# Fitting a helical minibinder to a kinase-like domain

The surface covered by this binder is a largely helical, largely nonpolar patch bordered by charged side chains. It belongs to a kinase-like domain-containing protein from Glomeraceae.

Target sequence: MVTIELEGEAKERYAIIRSYSYGEELNVLKVYELTKQKTNYVIKKYNTKEGFERESQMLKELNGAKNITQMVDYYPSQSIIVCECALYDLETFLSHQNDSQRHEEKGSIIKDIVSGLSELKKHNIVHTELAPKNIMYFQEKDGYTENWKLIDFDTACFAGSYYAKIKMNYSAPEVIRAHEEGIKIKADFTMDMFTFGLVLYFLEKGIFFA

Starting binder: DDDDDDFGDQIFIVVAVVVLIMRLADDDDFGDSERSDEIFQRFAPRFSEKQQELLQVYYERFKEWRRLRKRLRQ

The binder's helix 1 runs from target Val114 and Lys121, across Met193, to Tyr201 and Lys205. Helix 3 covers target Pro173, Phe194 and Phe209. The binder has 74 residues, so every residue numbered above 100 is the target's. All structures and binding changes here are computed predictions rather than measurements.

## The middle of helix 3

The first step changes Arg61 to His, and here predicted binding falls sharply. Arginine lies against Pro173, Thr190 and Phe194, forms a salt bridge with Glu174, and hydrogen-bonds to the Thr190 backbone. Histidine, shorter and mostly uncharged, probably cannot do the same, although the variant has no reliable pose to inspect.

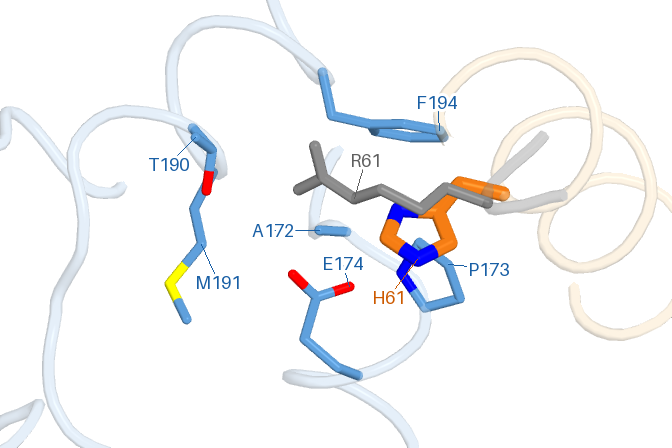
Arg61 to His, with the old side chain gray, the new one orange, and target residues including Pro173, Glu174 and Phe194 blue. Throughout, dashed lines are the polar contacts of just the one model drawn; the text follows the consensus of the predictions, so the two can differ.

Given Asp9 to Arg, Arg61 to Met and Trp65 to Tyr, the model expects greatly diminished binding. Again it cannot place the binder with confidence. Asp9 has no stable partner, whereas Trp65 covers Pro173, Phe194, Leu198 and Phe209. Methionine's inability to form a salt bridge with Glu174 is a plausible cause, but the effects cannot be separated. The starting design remains the running best.

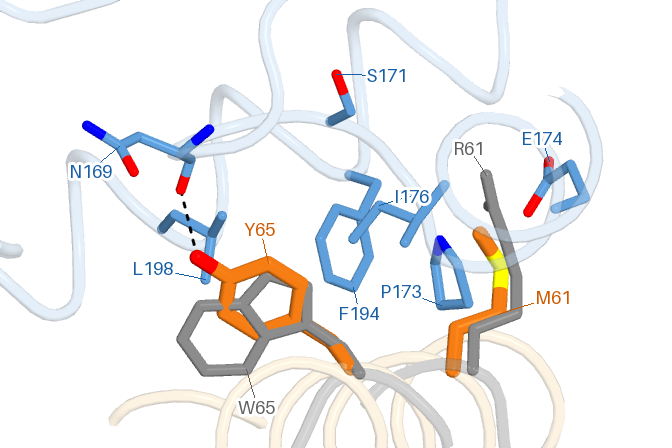
Trp65 to Tyr and Arg61 to Met beside target Pro173, Glu174, Phe194 and Leu198.

## The two ends of helix 1

Once Ala25 to Ile is in the sequence, predicted affinity is higher. Alanine touches Tyr201, yet isoleucine makes no consistent contact in this structure, while binder Phe62 gains Phe194 and Gly197. The benefit may be indirect, through the way the helices settle. This variant becomes the running best.

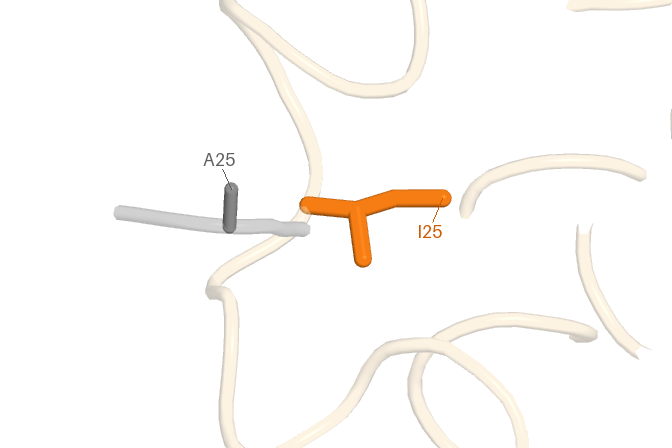
Ala25 to Ile, with the old binder laid onto the new pose and no target residue near enough to draw.

Here Phe7 to Asn, Val15 to Met and Arg71 to Tyr lower modelled binding severely. The phenyl ring sits among Val114, Leu117, Ser118, Lys121, Phe189 and Met193; asparagine only hydrogen-bonds to Ser118 and touches Lys121. Met15 rests on Leu200, but the salt bridge from position 71 to Glu180 disappears, and binder Ile11 and Val14 lose Phe196. Removing the ring is the likeliest cost.

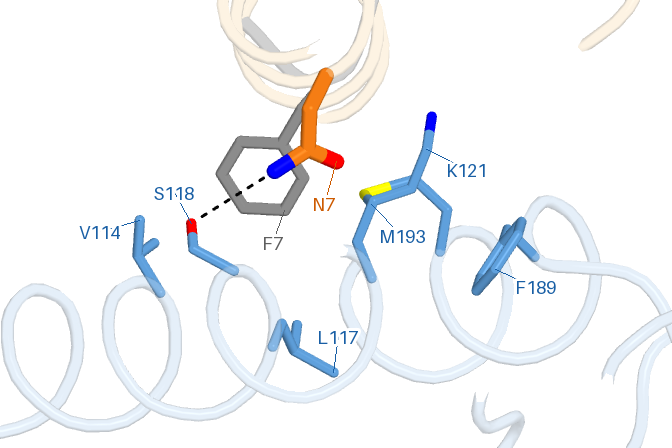
Phe7 to Asn among target Val114, Leu117, Ser118 and Lys121.

With Phe7 to Ala and Arg69 to Val, expected binding is much diminished. Alanine reaches only Lys121, and Val14 again loses Phe196. Val69 meets Phe209, which arginine merely grazes. Neither this step nor the last isolates position 7, but both suggest that its pocket needs a large nonpolar group. Neither variant is kept.

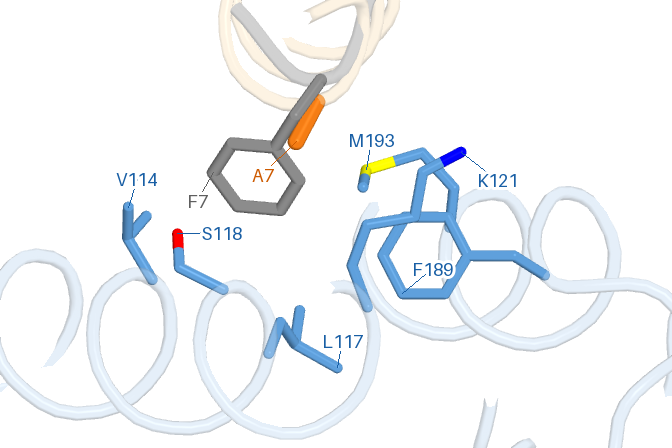
Phe7 to Ala among target Val114, Leu117, Lys121 and Met193.

## Around target Met193, Phe194 and Phe209

Once Arg61 to Lys and Phe62 to Tyr are in place, computed affinity is essentially unchanged. Lysine keeps the Glu174 salt bridge and the packing against Pro173 and Phe194, though it loses Thr190. A long, positive side chain therefore seems to be what matters at 61. Tyr62 gives up Gly197 and hydrogen-bonds to the Phe194 backbone. The running best stands.

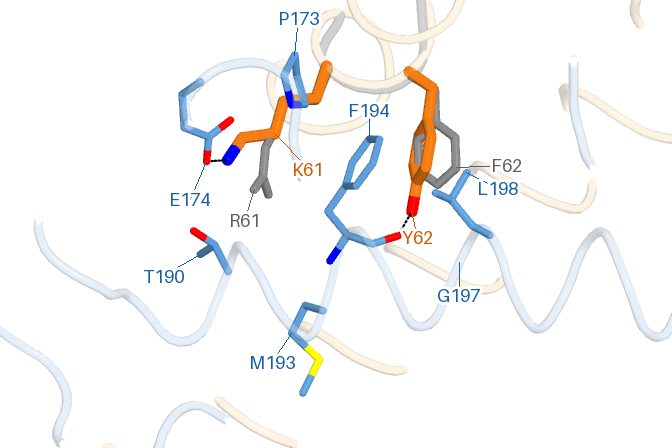
Arg61 to Lys and Phe62 to Tyr near target Pro173, Glu174 and Phe194.

Here Ile11 to Val, Trp65 to Tyr and Leu68 to Ile raise predicted binding. Tyr65 retains Pro173, Phe194 and Leu198 and adds Ile176, Phe208 and Phe209. Val11 loses Phe196, Ile68 keeps leucine's partners, and binder Phe30 and Arg66 gain Phe209. The smaller ring may fit this nonpolar patch better, though the credit belongs to the set. All three changes are carried forward.

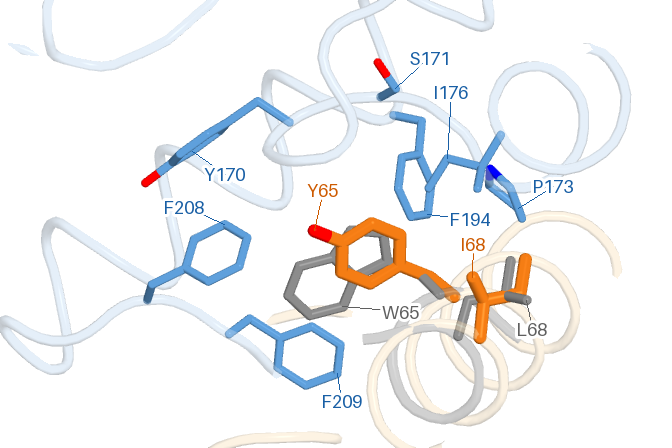
Trp65 to Tyr and Leu68 to Ile near target Pro173, Ile176, Phe208 and Phe209.

Given Asp3 to Ser and Arg66 to Ile, the model expects roughly unaltered binding. Serine forfeits a salt bridge to Lys121. Isoleucine stays on Phe209 but cannot hydrogen-bond to the Ala210 backbone as arginine does. Binder Arg73 gains Ala210, and Phe30 loses Phe209. These polar links appear dispensable, but the changes are not kept.

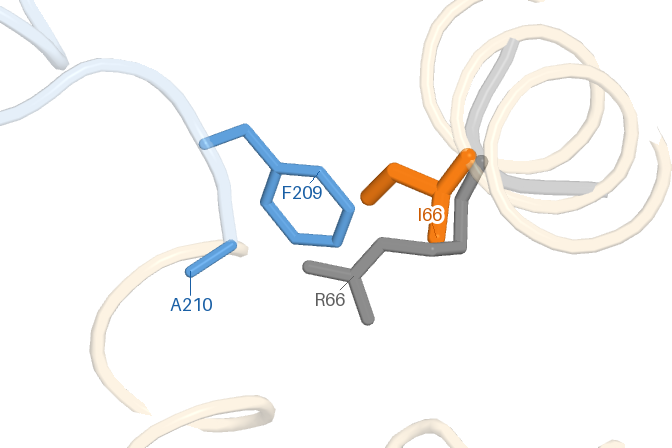
Arg66 to Ile beside target Phe209 and Ala210.

Once Asp3 to Ser, Val11 to Tyr and Arg71 to Lys are introduced, predicted affinity stays about level. Tyr11 reaches Phe196 as Val14 loses it, and the salt bridges to Lys121 and Glu180 both vanish. Such peripheral pairs may be worth little because water competes for them. The running best is retained.

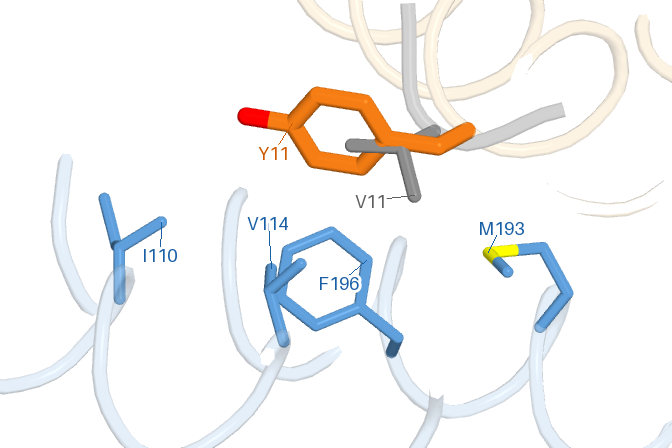
Val11 to Tyr among target Ile110, Val114, Met193 and Phe196.

Here Gln10 to Glu keeps modelled binding steady. Both side chains lie against Met193, suggesting that their similar shape matters more than their charge. The change is set aside.

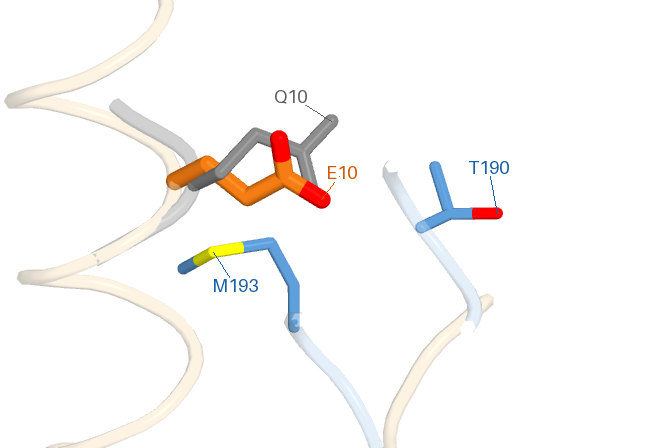
Gln10 to Glu beside target Thr190 and Met193.

Given Phe62 to Tyr and Arg66 to Tyr, the model expects improved binding. Tyr62 keeps Phe194 and Leu198, loses Gly197 and Phe209, and adds a hydrogen bond to the Phe194 backbone. Tyr66 lies against Phe209 and Ala210 without arginine's hydrogen bond, while binder Val18 loses Leu200. Since Tyr62 brings no net gain alongside Lys61, the benefit may depend on Tyr66 or on the changed surroundings. Both tyrosines join the running best.

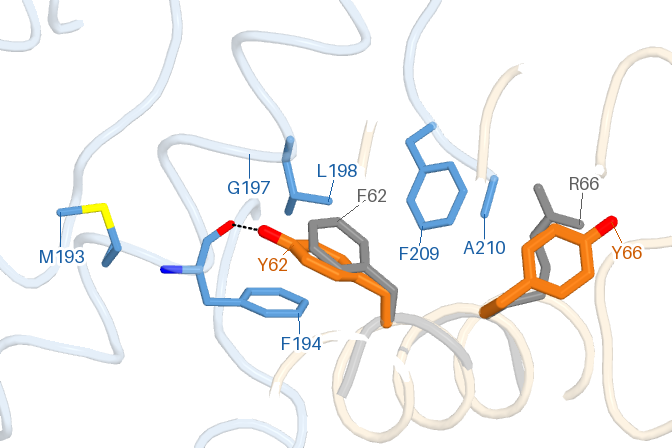
Phe62 to Tyr and Arg66 to Tyr near target Phe194, Leu198, Phe209 and Ala210.

## Along the target helix from Met193 to Lys205

Once Val14 to Leu, Phe30 to Tyr and Arg71 to Met are in the sequence, predicted affinity is far lower. Leu14 adds Gly197 and Leu200 to valine's partners, but binder Val11 loses Met193. Tyr30 keeps Phe209, and Met71 loses Glu180. Because losing that bridge is tolerated in the Lys71 variant, crowding by leucine is a possible cause, although the contacts do not settle it. The variant is dropped.

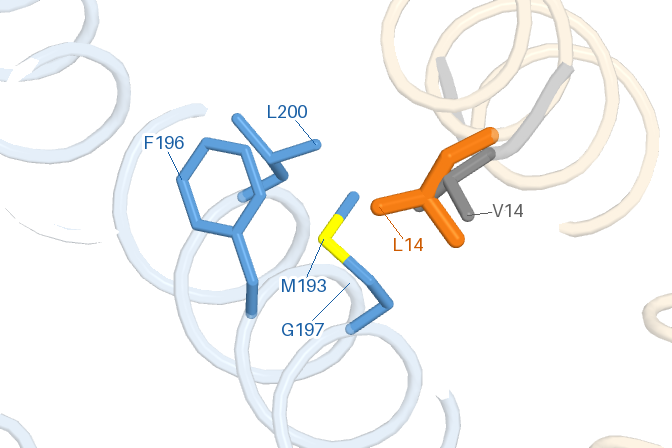
Val14 to Leu against target Met193, Phe196, Gly197 and Leu200.

Here Val18 to Pro, Tyr58 to Met and Arg69 to Pro greatly lower computed binding. Pro18 loses Gly197 and Tyr201, Pro69 loses Ala210, and Met58 keeps Met193 and Phe194. The whole binder shifts: its Phe7 and Val11 leave Val114, and its Phe12 meets Ile110. Proline lacks the backbone hydrogen that a helix relies on, so distortion is likely. The running best stands.

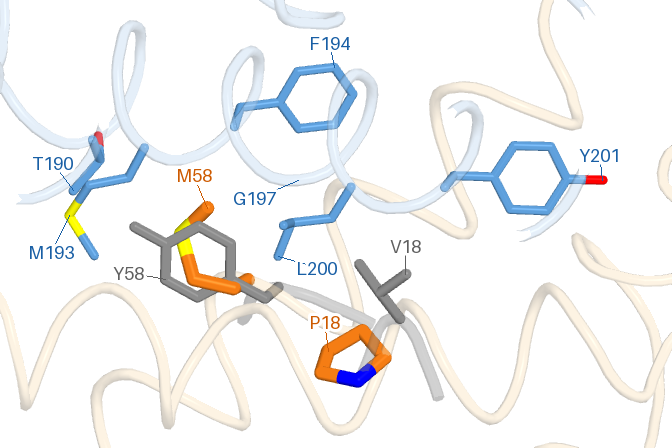
Tyr58 to Met and Val18 to Pro near target Met193, Phe194, Gly197 and Tyr201.

With Gln10 to Glu, Met22 to Ile and Arg69 to Gln, expected binding is practically unaltered. Each replacement keeps its predecessor's partners: Met193 for Glu10, Ala210 for Gln69, and Tyr201, Glu204 and Lys205 for Ile22. These sites seem tolerant, and nothing is carried forward.

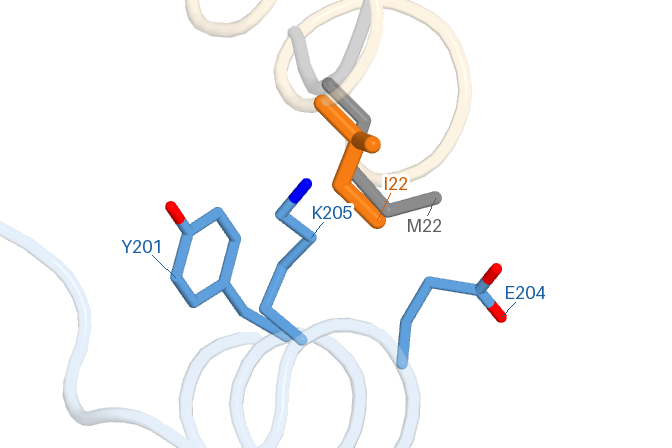
Met22 to Ile beside target Tyr201, Glu204 and Lys205.

Once Gly8 to Asn, Gln10 to Glu and Val15 to Thr are made, predicted affinity is about the same. Position 8 stays clear of the target, Glu10 keeps Met193, and Thr15 rests on Leu200, which valine only brushes. Phe196 passes from binder Val14 to Val11, and Phe30 loses Phe209, with little apparent net effect. These changes are not adopted.

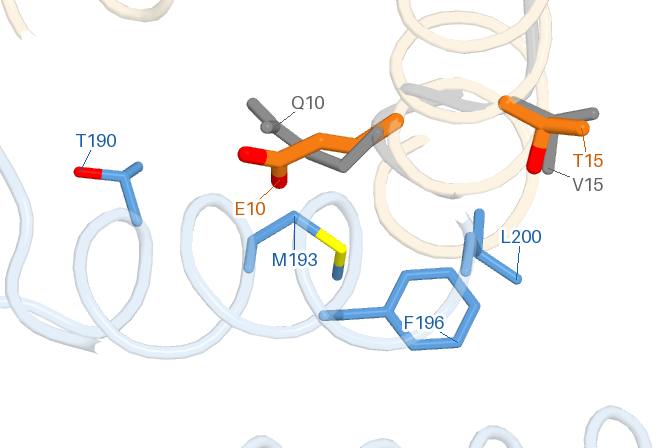
Gln10 to Glu and Val15 to Thr near target Met193, Phe196 and Leu200.

## The whole interface

The best design overall carries Ile11 to Val, Ala25 to Ile, Phe62 to Tyr, Trp65 to Tyr, Arg66 to Tyr and Leu68 to Ile. Its predicted binding is far better than the starting design's, and its interface is confidently modelled, with Ile25 now touching Tyr201 and Phe209.

Final binder: DDDDDDFGDQVFIVVAVVVLIMRLIDDDDFGDSERSDEIFQRFAPRFSEKQQELLQVYYERYKEYYRIRKRLRQ

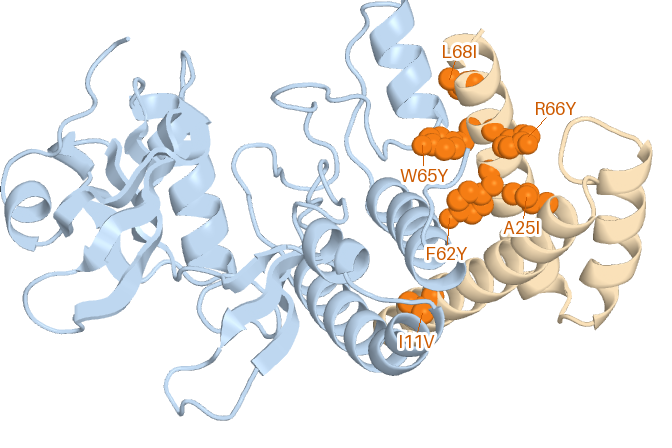
The final complex, with the target pale blue, the binder pale orange, and side chains that differ from the start as orange spheres.

On helix 1, the predictions favor a large nonpolar ring at position 7 for the pocket around target Val114, compact nonpolar side chains at 11, 14 and 18, and isoleucine at 25. On helix 3, they favor a long, positive side chain at 61 to meet target Glu174. They also favor tyrosines at 62, 65 and 66 with isoleucine at 68, tested only in combinations, to cover target Pro173, Phe194 and Phe209.

Binder positions 3, 10 and 22 appear more permissive. The changes to avoid are a small or polar residue at 7, loss of the charge at 61, proline within the contacting helices and, less certainly, extra bulk at 14.